The target is a SPOR domain-containing protein from Acinetobacter, and the binder is an antibody Fv. The site spans several of the target's strands, along with neighboring loops and helices.

Target sequence: EKRQAEADKKAAEAKRQAEAEKKAEAEKARELLENGDKKWMVQVALAANQANADAVVSKLRAKGYKVTTSPTSKGIRIMVGPAKDRDTADAARKKITSDSSLNMKSAWVIDWVPLDQR

Starting Fv: VH: EVQLVQSGAEVKKPGESLKISCKGSGYTSANYVIGWVRQMPGKGLEWMGMIIIRQSSAYYSEKFKVQVTISADKSISTAYLQWSSLKASDTAMYYCARIDVDSFGILKYWGQGTLVTVSS VL: DIVMTQTPLSLSVTPGQPASISCRSSQSPLQFLILHIDHWYLQKPGQSPQLLIYENDETASGVPDRFSGSGSGTDFTLKISRVEAEDVGVYYCMQVLGPLTTFGQGTKVEIK

The predicted pose of the binder on its target:
Amino acid sequence: EKRQAEADKKAAEAKRQAEAEKKAEAEKARELLENGDKKWMVQVALAANQANADAVVSKLRAKGYKVTTSPTSKGIRIMVGPAKDRDTADAARKKITSDSSLNMKSAWVIDWVPLDQR
Amino acid sequence: EVQLVQSGAEVKKPGESLKISCKGSGYTSANYVIGWVRQMPGKGLEWMGMIIIRQSSAYYSEKFKVQVTISADKSISTAYLQWSSLKASDTAMYYCARIDVDSFGILKYWGQGTLVTVSS
Amino acid sequence: DIVMTQTPLSLSVTPGQPASISCRSSQSPLQFLILHIDHWYLQKPGQSPQLLIYENDETASGVPDRFSGSGSGTDFTLKISRVEAEDVGVYYCMQVLGPLTTFGQGTKVEIK
Repeated sequence: EKRQAEADKKAAEAKRQAEAEKKAEAEKARELLENGDKKWMVQVALAANQANADAVVSKLRAKGYKVTTSPTSKGIRIMVGPAKDRDTADAARKKITSDSSLNMKSAWVIDWVPLDQR
Repeated sequence: EVQLVQSGAEVKKPGESLKISCKGSGYTSANYVIGWVRQMPGKGLEWMGMIIIRQSSAYYSEKFKVQVTISADKSISTAYLQWSSLKASDTAMYYCARIDVDSFGILKYWGQGTLVTVSS
Repeated sequence: DIVMTQTPLSLSVTPGQPASISCRSSQSPLQFLILHIDHWYLQKPGQSPQLLIYENDETASGVPDRFSGSGSGTDFTLKISRVEAEDVGVYYCMQVLGPLTTFGQGTKVEIK
């Protein structure tokens, strides 16, 4: 019983930590988009729904990319970045488009700002 | 309202260079893309490529990647399509069209076209 | 690049009759659903192309409601419920995947 209580506590702690990390990452991505800072991003895909977006995000994060999503009226924009400048973003784009395991040949560099500042 | 005005018709000889323009006005967003579309006489529409105006970053279809140069001067809202050495097979109507970055490739606004005739 | 197949390539339609044009892309990724966006354009004789349907099924401003779009995945359809004389021209589908954009071959619609 004590062993089960300790296992349950560890599982609850791990779940809380994972949720906190996910929330912190979402807040950072939201701040980048909402504050209107111009960022060099690589748009890799537009997903039709959240499940497809999650699958794409998971695949990119498994390869070590920093991934930001942005909901739009048409779908969910999936971006890699930010990069310090356009040339760095373009290098990432080339790496992504040449990786056959990703199948993301439609990637392109965008300078991302909030829609209301464009 | 958004308008795209293209440079006038051109009559050229094989081997000559050419640069045609597409000037935009009436924009409500600074972040847009100009696409170039070729239509050979009696034929369909062909996507050539596009340029993101703010970045001056061009993306080409594979067919046209080495045949043309797409460029822009963002200070005057103008995109360009350029050949270093024209061929008779370049005879076509060339359209520009505008895409807003968030519009997912919608070609809502089209220029009037520039007819390029290349003949000996 | 995306390969677009448009059928039929030519239609001769009695005024008031329906017309249907099909557009199919070669792209079908097995592990992701990446949104394929289809747009339809009409080029009337002597004119620049004009937008009819965007984002698979949305009608562009000023386009009569006899035009409709449908479809998903790799297969898309444009329908004209009752063809009128002003509908003559060449209809193009276009699929967009970021900078990878491809037009179909076109469908010429004529009145007989």

The strands present Trp40, Leu46 and Trp108 through Asp111, a loop supplies Lys74, and Arg86, Asp90 and Arg93 are helical. Target residues carry no prefix, while H: and L: mark the binder's heavy and light chains, each numbered sequentially.

All structures and binding effects here, however plausible, are computed predictions rather than measurements. Each round edits the best design so far, called the parent sequence.

## Round 1: Across the heavy loops

Is binding gained or reduced with H: serine 29 to glycine, H: tyrosine 59 to leucine and H: aspartate 102 to isoleucine?

Prediction: Reduced. In the parent sequence, H:Tyr59 rests against Arg93 and Trp108, and H:Asp102 forms salt bridges with Arg77 and Arg118. Isoleucine cannot pair with those charges, but the variant has no reliable pose, and no edit can be singled out.

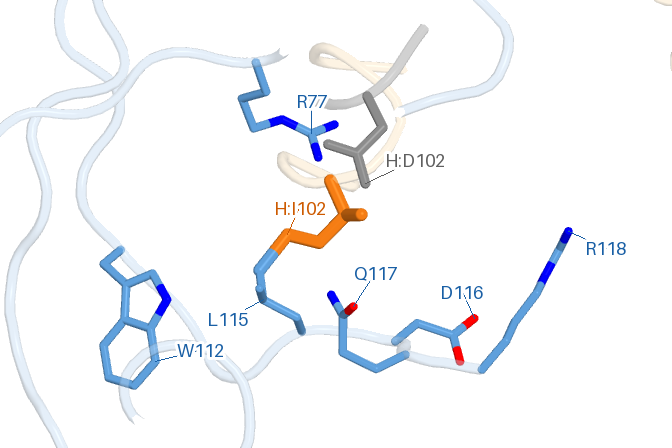
H: aspartate 102 to isoleucine near Arg77 and Arg118, with the old side chain gray, the new one orange and target residues blue. Here and below, any dashes link polar atoms that lie close in one sampled model; the discussion ignores those that don't recur across predictions.

## Round 2: CDR-H1 and CDR-L1

Do H: serine 29 to proline, H: asparagine 31 to leucine and L: leucine 35 to isoleucine make a gain-of-binding variant?

Prediction: No, it loses binding. L:Leu35 hydrogen-bonds backbone to backbone with Leu46 and touches Ala48 and Lys74, while the heavy-chain positions contribute little contact. Branching nearer the backbone might disturb that pairing, though the variant's placement is too uncertain to tell.

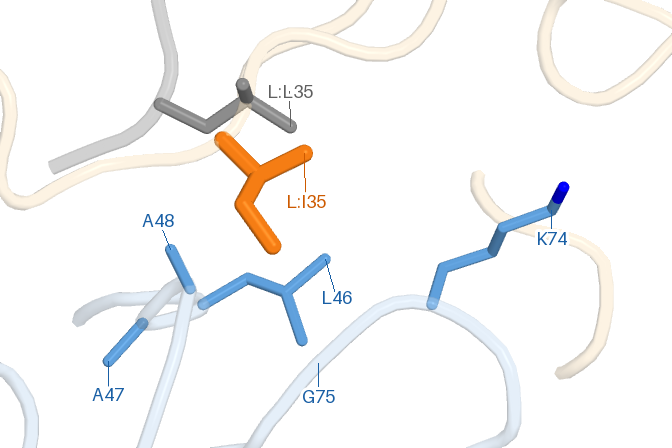
L: leucine 35 to isoleucine beside Leu46, Ala48 and Lys74.

## Round 3: Moving aromatics around

Would H: glutamine 55 to tryptophan, H: phenylalanine 104 to serine and L: isoleucine 34 to tryptophan hurt the binder's grip?

Prediction: No, binding should hold about steady. H:Ser104 gives up the ring's contacts with Leu46, Thr72 and Lys74, and H:Trp55 hydrogen-bonds to Asp111 instead of Val109. The pose shifts, and L:Trp34 lies along Gln43 through Leu46, where isoleucine made only glancing contact. Gains may offset losses, and the parent sequence stays.

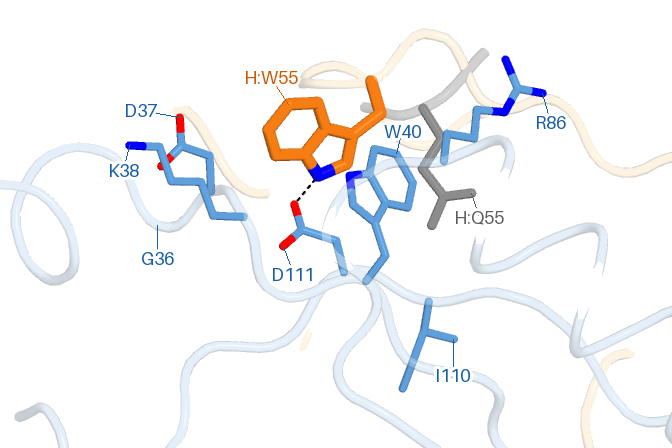
H: glutamine 55 to tryptophan near Trp40, Arg86 and Asp111.

## Round 4: A branched side chain at H:59

Relative to the parent sequence, does H: tyrosine 59 to isoleucine give a tighter or looser binder?

Prediction: Looser. Besides touching Arg93 and Trp108, the tyrosine hydrogen-bonds to Val109's backbone. No dependable pose emerges with isoleucine, plausibly because it has neither ring nor hydroxyl.

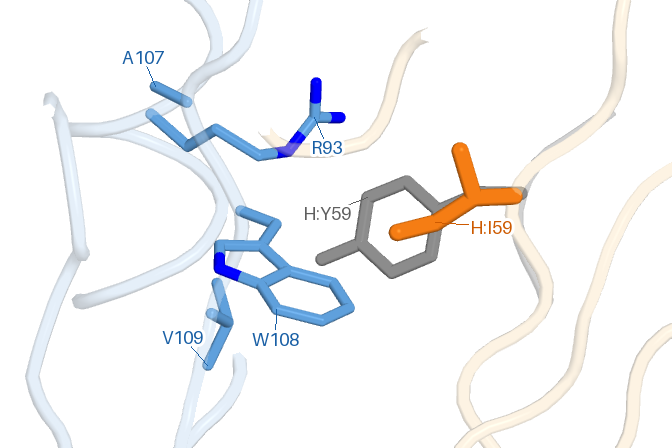
H: tyrosine 59 to isoleucine, overlaid on the earlier pose, with Arg93, Trp108 and Val109.

## Round 5: A shorter amide

What affinity change is expected from H: glutamine 55 to asparagine?

Prediction: A decrease. Glutamine reaches from CDR-H2 to Trp40, Arg86 and the Val109 backbone. Asparagine keeps only Arg86, suggesting that it is too short to span this patch.

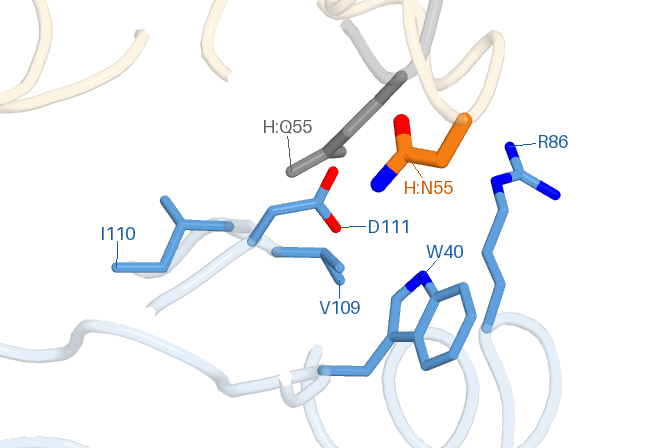
H: glutamine 55 to asparagine near Trp40, Arg86 and Val109.

## Round 6: An extra carbon in CDR-H3

Is binding gained or reduced with H: valine 101 to isoleucine?

Prediction: Gained, and the edit joins the parent sequence. Valine touches Ile110, whereas isoleucine has no consistent partner in this model, so the contacts don't explain the improvement.

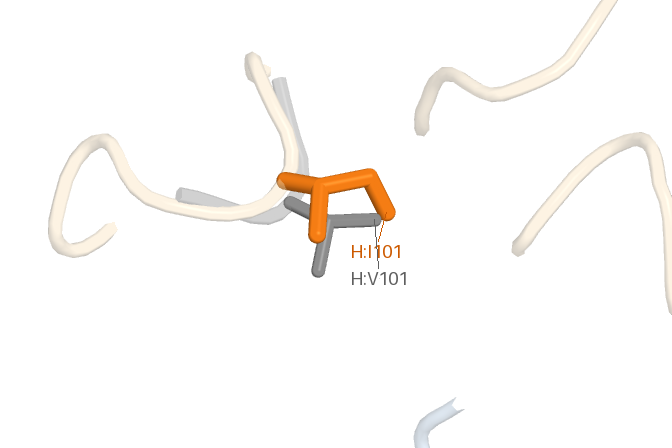
H: valine 101 to isoleucine, with the old binder overlaid on the new pose and no target residue close enough to draw.

## Round 7: A side chain at H:105

Should H: glycine 105 to leucine be considered a gain-of-binding edit?

Prediction: No, it loses binding. Glycine makes no lasting target contact, and leucine only grazes Trp108, while L:Leu35 loses Lys74. CDR-H3 may need glycine's small size or flexibility here.

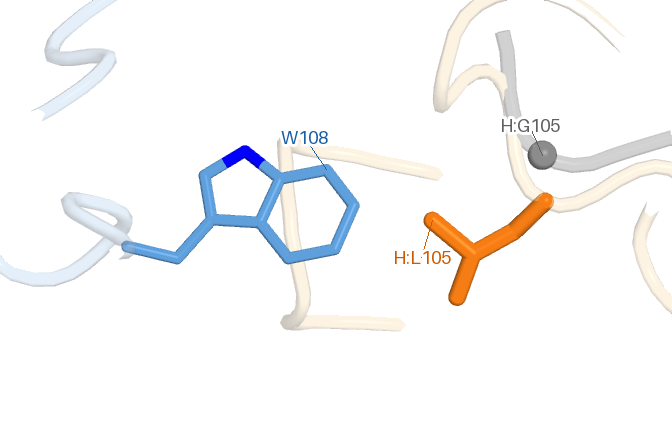
H: glycine 105 to leucine near Trp108.

## Round 8: A larger ring at H:59

Would H: tyrosine 59 to tryptophan hurt the binder's grip?

Prediction: Yes, it would weaken binding greatly. The variant cannot be placed with confidence. Aromatic character alone seems insufficient beside Trp108, perhaps because tryptophan cannot reproduce tyrosine's fit and bond to Val109.

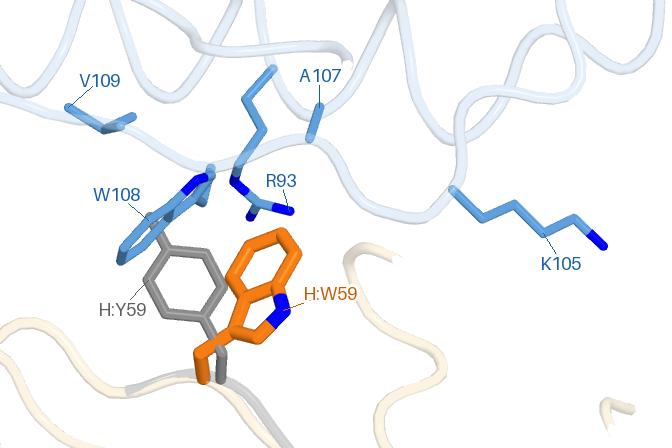
H: tyrosine 59 to tryptophan, overlaid on the earlier pose, with Arg93, Trp108 and Val109.

## Round 9: A hydroxyl at H:55

Does H: glutamine 55 to serine bind more tightly or loosely than the parent sequence?

Prediction: More loosely. Serine still touches Trp40 and Arg86, and its backbone bonds to Arg86. Like asparagine, though, it loses the hydrogen bond to Val109, a possible shared cause. H:Ile52 also slips off Trp108.

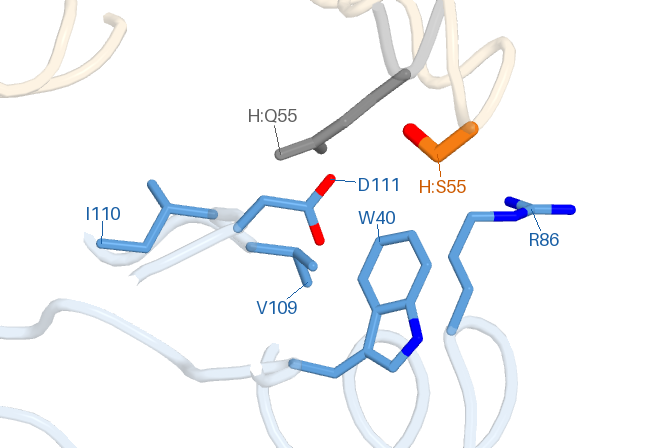
H: glutamine 55 to serine near Trp40, Arg86 and Val109.

## Round 10: CDR-H2 and CDR-L1

What affinity change is expected from H: glutamine 55 to serine, H: serine 57 to isoleucine and L: histidine 36 to isoleucine?

Prediction: An increase, and all three edits carry forward. H:Ile57 trades serine's hydrogen bond to Arg86 for packing against Arg86, Asp90 and Val109. Even charged residues have carbon stretches that a nonpolar side chain can cover.

Since H:Ser55 alone fares worse and L:36 has no stable target contact before or after, H:Ile57 is a plausible contributor, but it is never tested alone.

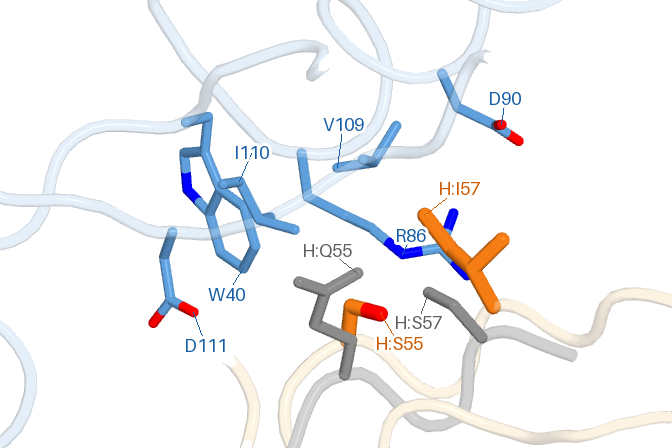
H: glutamine 55 to serine and H: serine 57 to isoleucine, with Trp40, Arg86, Asp90 and Val109.

## Round 11: Acids and an isomer

Is binding gained or reduced with H: serine 56 to glutamate, H: isoleucine 57 to aspartate and L: isoleucine 37 to leucine?

Prediction: Reduced. H:Asp57 forms a salt bridge with Arg86 but gives up isoleucine's packing, and H:Ser55 loses its bond to that arginine. H:Glu56 finds no partner, while L:Leu37 retains Leu46 and Lys74. The new charge pair may not repay the lost contacts.

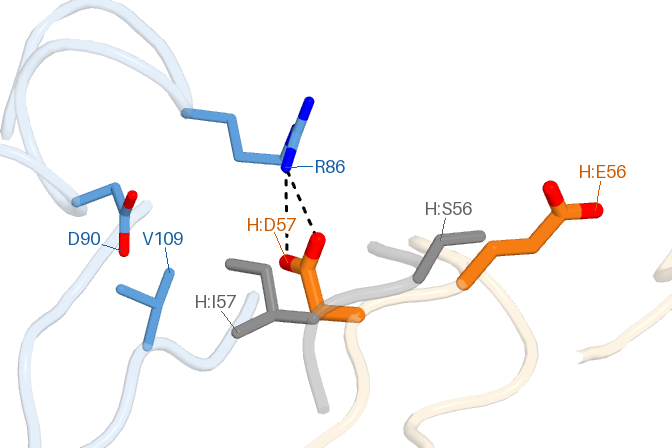
H: isoleucine 57 to aspartate and H: serine 56 to glutamate, with Arg86, Asp90 and Val109.

## Round 12: Along CDR-H2

Do H: isoleucine 52 to leucine, H: arginine 54 to tyrosine and H: serine 56 to alanine make a gain-of-binding variant?

Prediction: No, binding falls sharply. H:Leu52 keeps Trp108 and adds Ile110, and the H:Ala56 backbone bonds to Arg86. The likeliest cost is at H:54, where a salt bridge with Asp111 gives way to faint contact.

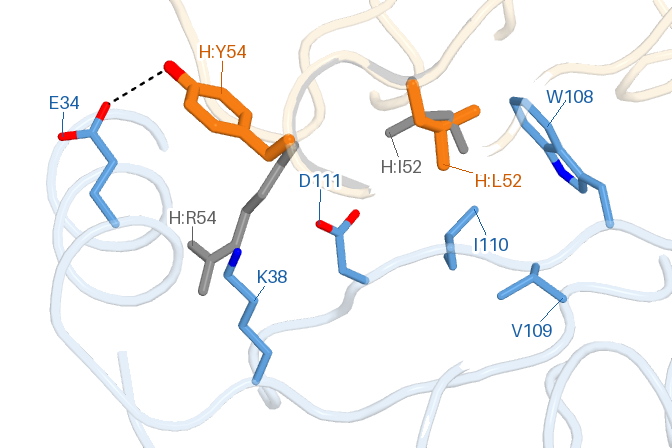
H: arginine 54 to tyrosine and H: isoleucine 52 to leucine near Trp108, Ile110 and Asp111, with the old binder overlaid on the new pose.

## Round 13: Edits on both chains

Would H: asparagine 31 to glutamine, L: phenylalanine 32 to threonine and L: glycine 98 to tyrosine hurt the grip?

Prediction: Yes, they would weaken binding. All three positions start with marginal contacts. L:Tyr98 now leans on Trp108, but L:Leu100 leaves Ser106, so the added bulk may unsettle CDR-L3.

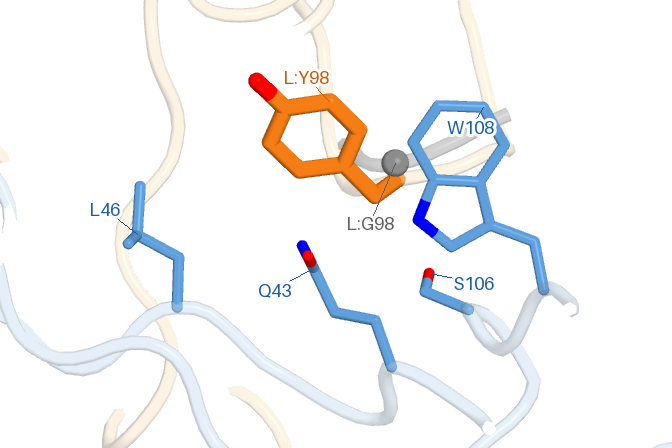
L: glycine 98 to tyrosine near Ser106 and Trp108.

## Round 14: CDR-H2, CDR-H3 and CDR-L3

Is the binder tighter or looser with H: arginine 54 to asparagine, H: phenylalanine 104 to tyrosine and L: leucine 100 to glycine?

Prediction: Much looser. The edits remove the charge that pairs with Asp111, add a hydroxyl to the ring beside Leu46, and delete the side chain at a Ser106 contact. Without a trustworthy pose, the cause remains open.

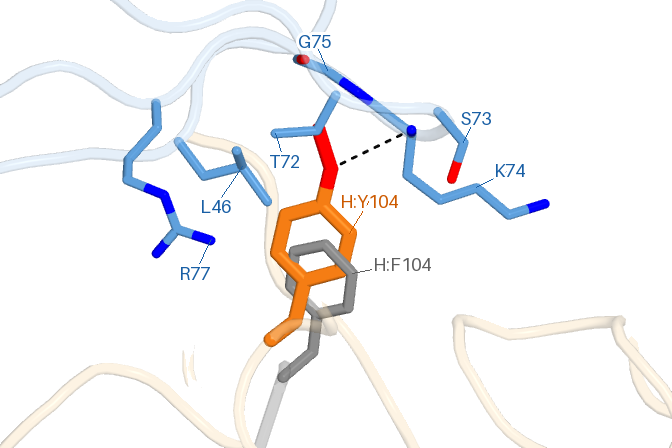
H: phenylalanine 104 to tyrosine near Leu46, Thr72 and Lys74.

## Round 15: A ring at H:57

What affinity change is expected from H: isoleucine 57 to tryptophan?

Prediction: A large decrease. Tryptophan keeps isoleucine's partners and adds Trp40, but H:Tyr59 loses Arg93 and the light-chain contacts around Lys74 rearrange. The larger ring may fit locally at the expense of the wider interface.

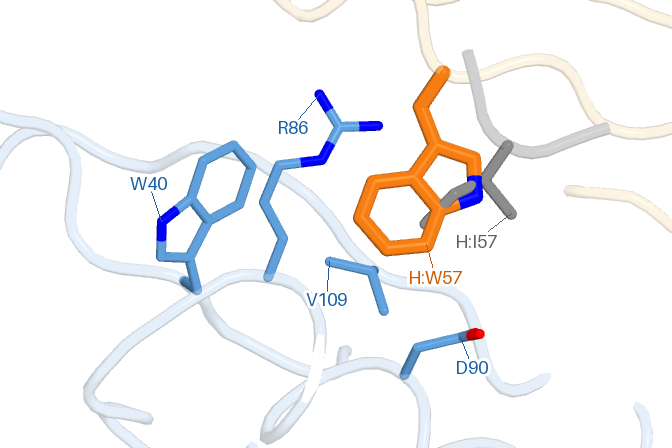
H: isoleucine 57 to tryptophan with Trp40, Arg86, Asp90 and Val109.

## Round 16: CDR-H1 and CDR-H3

Is binding gained or reduced with H: tyrosine 32 to phenylalanine, H: valine 33 to proline and H: phenylalanine 104 to leucine?

Prediction: Gained, and all three enter the parent sequence. H:Leu104 keeps Leu46, Thr72 and Lys74, so a ring seems unnecessary. Neither H:Phe32 nor H:Pro33 holds the target, but hydrogen bonds appear from H:Asn31 to Lys38 and from the H:Ile101 backbone to Arg77, while some light-chain contacts drop away. The loops may be settling differently, though no single edit can take the credit.

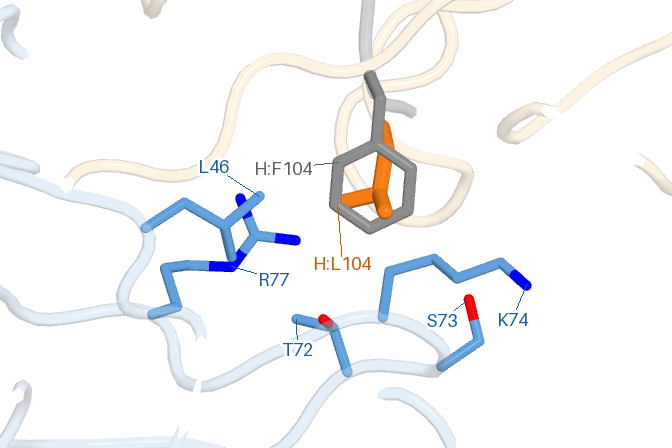
H: phenylalanine 104 to leucine near Leu46, Thr72 and Lys74.

## Round 17: Nonpolar replacements

Do H: tyrosine 59 to phenylalanine, L: phenylalanine 32 to leucine and L: glycine 98 to leucine make a gain-of-binding variant?

Prediction: No, binding drops steeply. H:Phe59 keeps Trp108 but loses Arg93 and the bond to Val109. New backbone hydrogen bonds from L:Leu32 to Asn52 and L:Leu98 to Trp108 do not rescue it. The missing hydroxyl is a reasonable suspect, although bulk at L:98 may also matter.

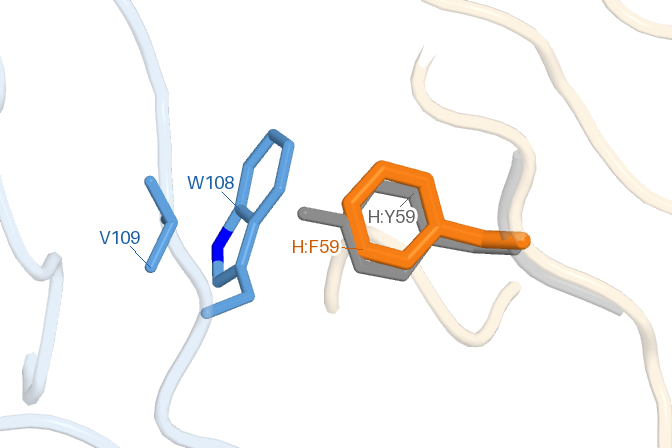
H: tyrosine 59 to phenylalanine near Trp108 and Val109, with the old binder overlaid on the new pose.

## What this target wants

The best design comes from round 16 and includes the edits from rounds 6 and 10. It is predicted to bind far better than the start, with moderate confidence in its interface.

Final Fv: VH: EVQLVQSGAEVKKPGESLKISCKGSGYTSANFPIGWVRQMPGKGLEWMGMIIIRSSIAYYSEKFKVQVTISADKSISTAYLQWSSLKASDTAMYYCARIDIDSLGILKYWGQGTLVTVSS VL: DIVMTQTPLSLSVTPGQPASISCRSSQSPLQFLILIIDHWYLQKPGQSPQLLIYENDETASGVPDRFSGSGSGTDFTLKISRVEAEDVGVYYCMQVLGPLTTFGQGTKVEIK

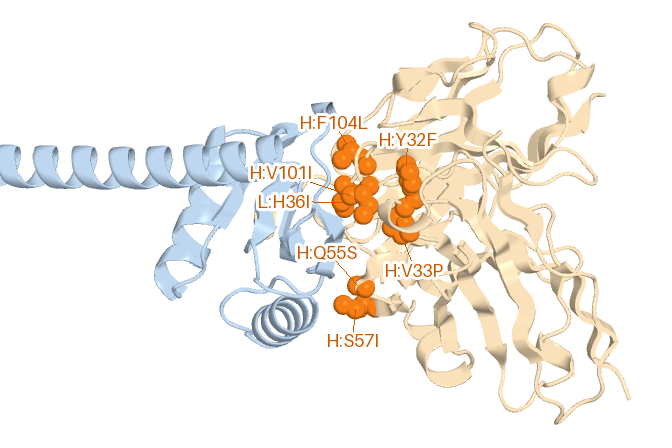
The final complex, with the target pale blue, the binder pale orange and side chains that differ from the start as orange spheres.

The predictions favor tyrosine at H:59, with its ring against Trp108 and a hydrogen bond to Val109. Every variant replacing it fares worse. With less isolated evidence, they favor arginine at H:54 opposite Asp111 and a medium nonpolar side chain at H:57. Glutamine beats shorter residues at H:55 in single edits, so serine is supported only alongside its round 10 partners.

In CDR-H3, the favored design has isoleucine at H:101, an acid at H:102 facing Arg118, and glycine at H:105. H:Leu104, L:Leu35 and L:Ile37 cover Leu46 and Lys74 with aliphatic side chains, and L:Leu35 adds backbone pairing.

The predictions argue against tryptophan at H:57 or H:59 and, more tentatively, against acids at H:56 and H:57 or bulk at L:98. On this surface, an added contact often fails to make up for disturbing an existing one.